Client: The target is the 50S ribosomal subunit-associated GTPase HflX from Micromonospora, possibly just one domain of it.

Target sequence: MLAGVDVALVGLFSAKDKEFGRKLDLLAASVEARGGHVVSRHVQRRGVSSGGVDKMATPFSRRTLLSPGKAREVADACRACGVGVAIFANPLTDHQRAVLNDMFGCLVISGEDLR

Starting nanobody, numbered sequentially like the target: QVQLQESGGGLVQAGGSLTLSCAVSGLIESVNTVGWFRQAPGKEREFVAAIFWGFPFSYYTDSVKGRFTISRDNAKNTVFLQMNSLKPEDTAVYYCAAGNNFNIRKFFKPSSWDYWGQGTQVTVSS

Predicted starting complex, target first:
């Protein structure tokens, strides 16, 4: 239940992932179905090395998933907009969730936590 | 309008355990977070722990990590604080609080919580 909660969507996607917009649209629909309001979307794209697997973005950081600069940018935006929950399109480890909770100052979850 | 009623306080020896309960009633759909504060004589109310109603996550102040566990029973609309390895420094009136704020940095501020119980005394003797 997210009734009345302002939500930020966050995702790290391979630059070759042509479906990231649809993934975010599905996540936004899940938020709205639970009464939440998506107020921002934050996307980081990462190029893949030649000859590698193109579907998965390599994390910039094991702690936050995102690059340190991007993570701070998202954190600042969440504070400025009064975001209550930040929802990652990516799976998060418990360690990443704890670090991001602290950095963002709000509840941080993944799309898997909405089911 | 949300109402909170604490129970389970009492006198316990150092090293002992105690479980506090907070029954939540009224317009519970407006509550997303339930937490515990405590207030020792002559001190300000201090955040202890919080649990999110819709998610399996909890947050603790550093001084109680590993000793206290917050949990909930959604069927009974009740939140529990299991307190183990109690110390005389844990002596306080414990208050249940509820709100709609997911901002973890604001948990320490009593003004960020919309509803409060009456408090239950916990006394830990040496």
């Amino acid at each position: 239940m997210l009734a009345g909660v302002d939500v930020a969507l966050v995702g790290l996607f391979s630059a070759k992932d042509k479906e990231f917009g649809r993934k975010l649209d599905l996540l936004a629909a899940s938020v709205e179905a639970r009464g939440g309001h998506v107020v921002s979307r934050h996307v980081q794209r990462r190029g893949v090395s030649s000859g590698g697997v193109d579907k998965m973005a390599t994390p910039f950081s094991r702690r936050t998933l995102l690059s340190p600069g991007k993570a701070r940018e998202v954190a600042d935006a969440c504070r400025a907009c009064g975001v209550g929950v930040a929802i990652f399109a990516n799976p998060l480890t418990d360690h990443q969730r704890a670090v991001l909770n602290d950095m963002f100052g709000c509840l941080v979850i993944s799309g898997e936590d909405l089911r | 309008q949300v109402q909170l009623q604490e129970s389970g306080g009492g006198l316990v020896q150092a090293g002992g355990s105690l479980t506090l309960s907070c029954a939540v009633s009224g317009l519970i759909e407006s509550v997303n977070t339930v937490g515990w504060f405590r207030q020792a004589p002559g001190k300000e109310r201090e955040f202890v722990a919080a649990i999110f109603w819709g998610f399996p996550f909890s947050y603790y102040t550093d001084s109680v990590k590993g000793r206290f566990t917050i949990s909930r029973d959604n069927a009974k609309n009740t939140v529990f604080l299991q307190m183990n390895s109690l110390k005389p420094e844990d002596t306080a009136v414990y208050y249940c609080a509820a709100g709609n704020n997911f901002n973890i940095r604001k948990f320490f501020k009593p003004s960020s919580w919309d509803y409060w119980g009456q408090g239950t005394q916990v006394t830990v003797s040496s």

Consultant: All structures and binding effects here are predicted by computation, not measured in a laboratory.

Client: What happens with R to L at position 105, in the nanobody's CDR3?

Consultant: Predicted affinity decreases. The arginine lies against target G105 and hydrogen bonds to the backbone of target D102, though it also sits near the like charge of target R79. Leucine removes that charge but cannot hydrogen bond through its side chain. The mutant has no reliable pose, so the cause is uncertain, and the edit is dropped.

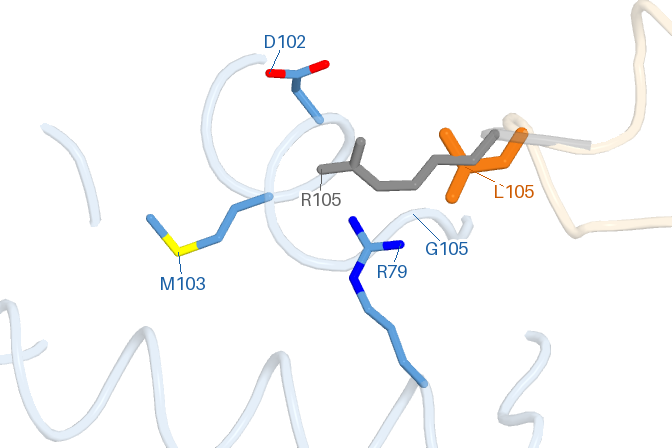
R to L at position 105 near target R79, D102 and G105, with the old side chain gray, the new one orange and target residues blue. The close-ups each come from a single predicted structure, whose polar contacts are dashed; the description keeps to bonds found in a majority of the models.

Client: What about F to Q at position 57 in CDR2, with F to Y at position 102 and N to R at position 103 in CDR3?

Consultant: Together they are predicted to be neutral, so the parent sequence stays. Q57 trades the ring's contacts with target R97, I109 and D113 for contact with L107 and a hydrogen bond to the V108 backbone. Y102 keeps phenylalanine's packing against target V5 and G84 but loses V85 and L107. R103 reaches target G82, whereas asparagine only grazes the surface. Gains and losses may cancel.

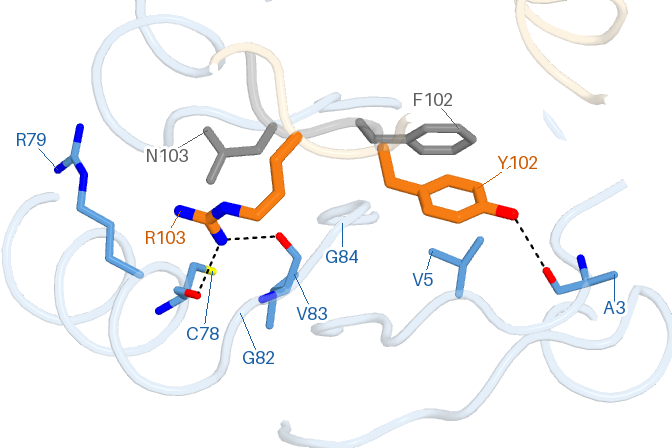
F to Y at position 102 and N to R at position 103, near target V5, G82 and G84.

Client: And F to Y at position 102, N to R at position 103 and I to T at position 104?

Consultant: Predicted affinity increases greatly, and this mutant becomes the parent sequence. Y102 retains the packing against target V5, G84, V85 and L107 and the backbone bond to L107, and adds a hydrogen bond to the M1 backbone. Isoleucine at 104 rests against target N101 and C106, with a backbone bond to G105. Threonine keeps that bond and adds hydrogen bonds to N101 and the backbone of G105 and C106, suggesting that a small hydroxyl side chain suits this polar spot. R103 only brushes the target. This mutant alone cannot divide the credit among the edits.

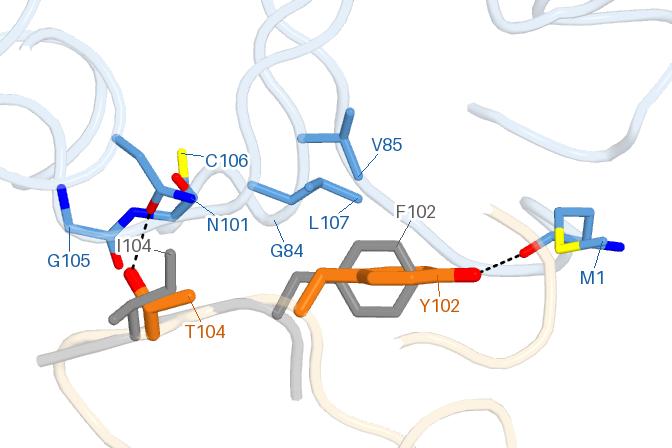
F to Y at position 102 and I to T at position 104, among target M1, V85, N101, C106 and L107.

Client: How does F to Y at position 57 fare?

Consultant: It is expected to help, and it is carried forward. Tyrosine preserves the ring's contacts with target R97, I109 and D113, also touches L107, and hydrogen bonds to D113. The likely advantage is a hydroxyl that pairs with the aspartate at no cost in packing.

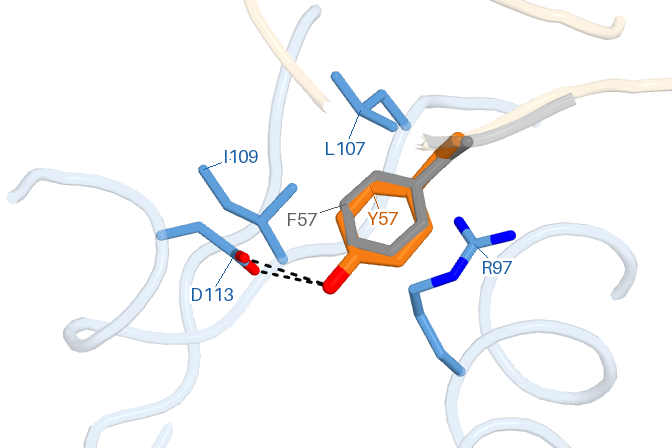
F to Y at position 57, with target R97, L107, I109 and D113.

Client: Suppose we combine F to N at position 55 in CDR2, Y to A at position 102 and R to E at position 103?

Consultant: That is predicted to be strongly deleterious, and none of it is kept. In the parent sequence, F55 covers target M1, L107, I109 and D113, Y102 covers the patch around V85, and R103 lies along G82 to G84. Removing two rings and reversing a charge could each matter, but the mutant cannot be placed with confidence and no single edit can be blamed.

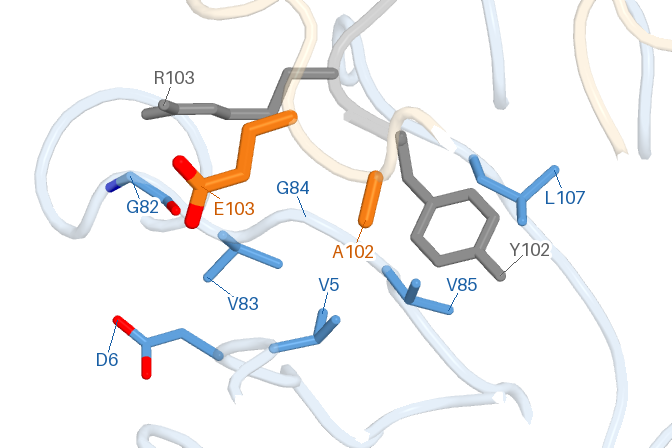
Y to A at position 102 and R to E at position 103, near target V5, G82, G84 and V85.

Client: What does Y to Q at position 57 do?

Consultant: Predicted affinity decreases sharply, so Y57 stays. Glutamine still touches target R97 and L107 and bonds to the V108 backbone, but it loses I109 and both the packing and the hydrogen bond at D113. Nanobody T104 also loses its bond to target N101, while gaining contact with C106. A flexible amide seems a poor substitute for the broad ring.

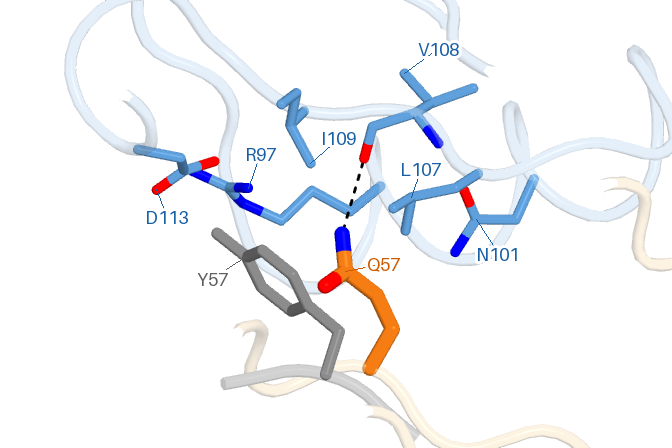
Y to Q at position 57, with target R97, L107, V108, I109 and D113.

Client: How about R to G at position 105?

Consultant: This edit is expected to hurt badly and is discarded. In the current parent sequence, arginine rests against target R79 and G105 and makes a backbone bond to G105. Glycine hardly reaches that residue, and a new bond from nanobody R103 to the target V83 backbone does not compensate. Since leucine also fares worse, arginine's length and polar tip may outweigh any repulsion from R79.

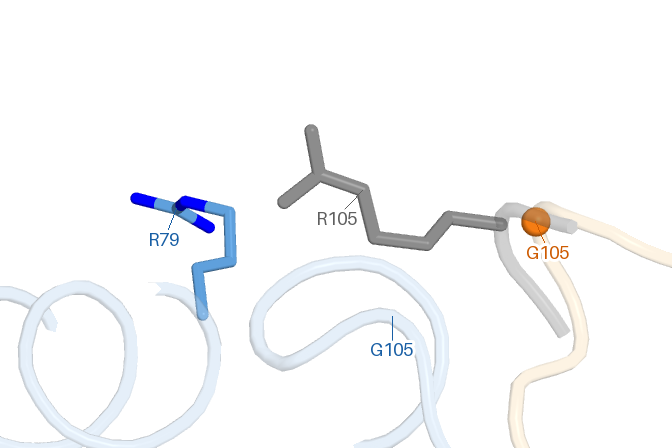
R to G at position 105, beside target R79 and G105.

Client: What is the effect of W to L at position 53, in CDR2?

Consultant: It is predicted to be beneficial, and L53 joins the parent sequence. Neither residue makes a lasting contact with the target, and the only gain is nanobody T104 touching target C106. An indirect effect on loop shape is possible, but the contacts do not really explain this result.

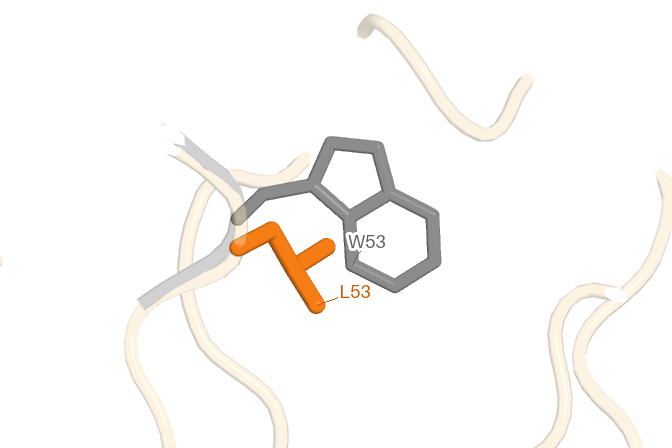
W to L at position 53, with no target residue near enough to show.

Client: And P to G at position 56, Y to F at position 102 and T to V at position 104?

Consultant: The combination is predicted to destabilize the complex severely and is set aside. No dependable pose emerges, but the edits remove the hydroxyls available to bond with target M1 and the N101, G105 and C106 cluster. Nanobody P56 has no stable target contact, though glycine could loosen CDR2. Their separate effects are unresolved.

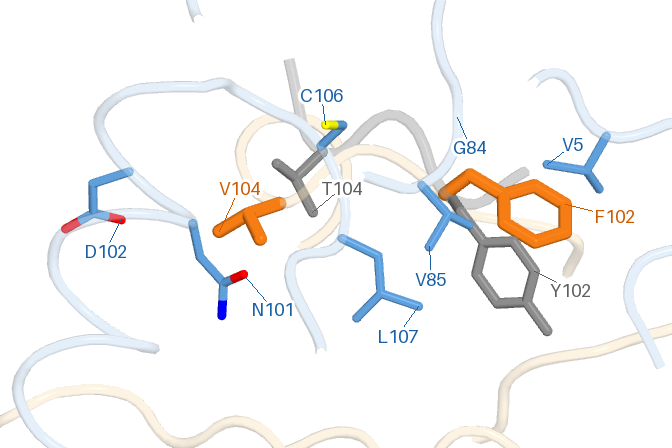
Y to F at position 102 and T to V at position 104, near target V85, N101, C106 and L107.

Client: What about F to L at position 52, F to M at position 55 and Y to N at position 59, all in CDR2?

Consultant: Predicted affinity decreases steeply, leaving the parent sequence unchanged. F52 and F55 both press on target L107, and Y59 hydrogen bonds to target D102. Leucine and methionine are hydrophobic but lack flat faces, and asparagine has less reach than tyrosine. These are only possible causes, as the mutant's binding position is uncertain.

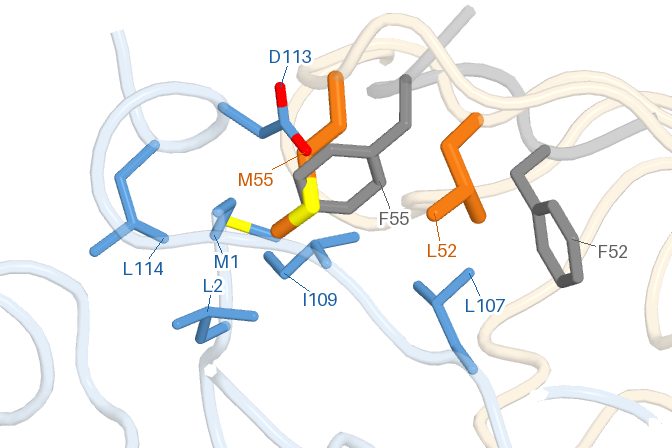
F to M at position 55 and F to L at position 52, near target M1, L107, I109 and D113.

Client: How do F to V at position 52, Y to L at position 57 and R to Q at position 105 fare together?

Consultant: They are predicted to be very harmful and are not kept. The edits shrink two rings that contact target L107, remove the hydroxyl that bonds to D113, and shorten the side chain lying against R79. Without a trustworthy pose, I cannot say which matters most.

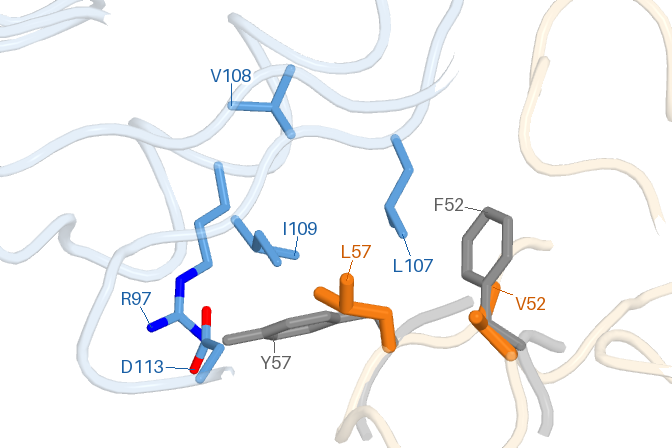
Y to L at position 57 and F to V at position 52, near target R97, L107, I109 and D113.

Client: And F to Y at position 52?

Consultant: That is predicted to be harmless but no improvement, so F52 remains. Either ring sits against target L107, and the hydroxyl finds no partner on the target. Nanobody T104 gains contact with target G105 while losing its bond to N101 and its contacts with C106, with little net effect.

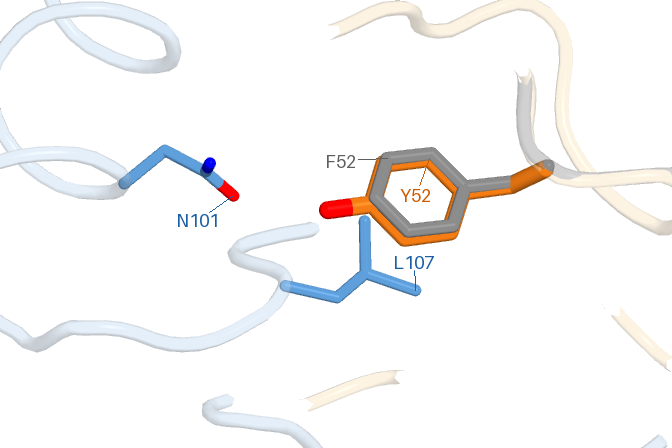
F to Y at position 52, beside target N101 and L107.

Client: What happens with Y to T at position 102?

Consultant: It is expected to hurt, and tyrosine stays. Threonine holds on to target V85 and L107 and bonds to the G84 backbone, but gives up the M1 bond and the packing against V5 and G84. Elsewhere, nanobody F55 gains contact with target L114, while framework K65 loses its salt bridge to target D102. Threonine is probably too short to span this patch.

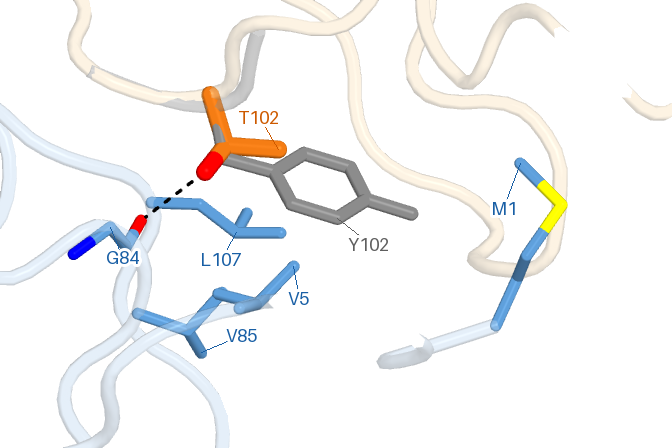
Y to T at position 102, with target M1, V5, G84, V85 and L107.

Client: What about F to I at position 55?

Consultant: Predicted affinity decreases drastically, so the edit is rejected. Phenylalanine spreads across target M1, L107, I109 and D113, and the isoleucine mutant has no convincing pose. Hydrophobicity alone seems insufficient, and the ring's size and flatness probably matter.

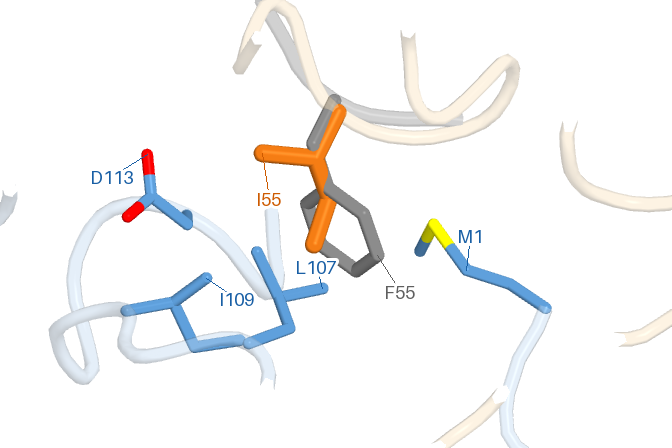
F to I at position 55, overlaid on the parent sequence's pose, with target M1, L107, I109 and D113.

Client: And Y to F at position 102?

Consultant: This is predicted to be deleterious, so Y102 is retained. Phenylalanine keeps the packing against target V5, G84, V85 and L107 and the backbone bond to L107, losing only the hydrogen bond to the M1 backbone. That suggests the hydroxyl makes its own contribution.

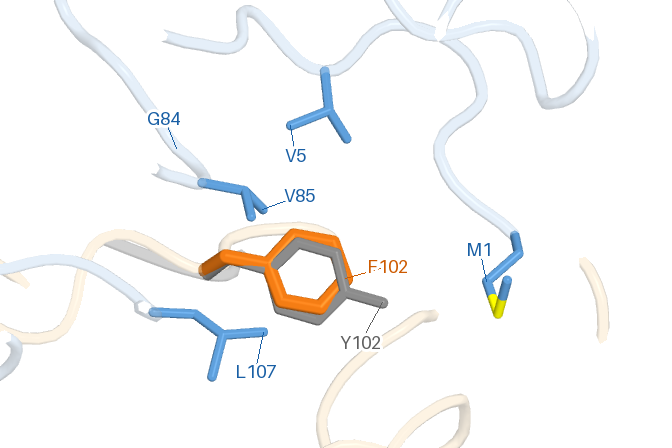
Y to F at position 102, with target M1, V5, G84, V85 and L107.

Client: Which design is best overall?

Consultant: The one carrying W to L at position 53, F to Y at positions 57 and 102, N to R at position 103 and I to T at position 104. Its predicted affinity is far above that of the starting nanobody, and its interface is modelled with confidence.

Final sequence: QVQLQESGGGLVQAGGSLTLSCAVSGLIESVNTVGWFRQAPGKEREFVAAIFLGFPYSYYTDSVKGRFTISRDNAKNTVFLQMNSLKPEDTAVYYCAAGNNYRTRKFFKPSSWDYWGQGTQVTVSS

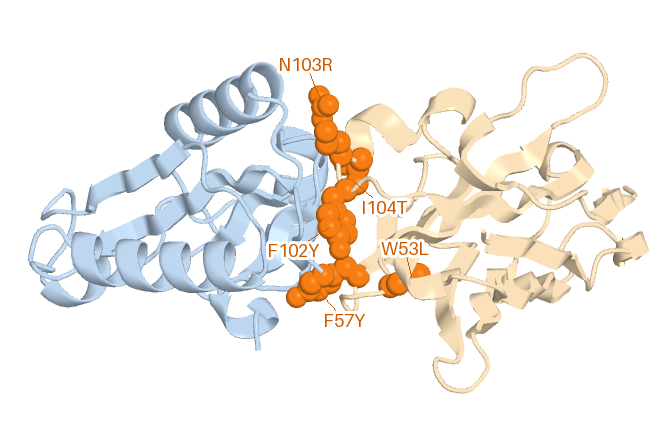
The whole final complex, with the target pale blue, the nanobody pale orange and side chains that differ from the start as orange spheres.

Client: What does this target want from a binder?

Consultant: The predictions favor aromatic rings around target L107: phenylalanine or tyrosine at nanobody position 52, phenylalanine at 55, and tyrosine at 57 and 102, where the hydroxyls reach target D113 and the M1 backbone. They also favor arginine at nanobody position 105, despite nearby target R79, and leucine over tryptophan at 53, for unclear reasons.

Nanobody T104 bonds to target N101, G105 and C106, and R103 lies against G82 and V83, though neither is tested alone. Nanobody Y59 and K65 complete the modelled interface at target D102. The predictions argue against replacing the rings at 55, 57 or 102 with smaller side chains, removing the tyrosine hydroxyls at 57 or 102, or putting leucine or glycine at 105.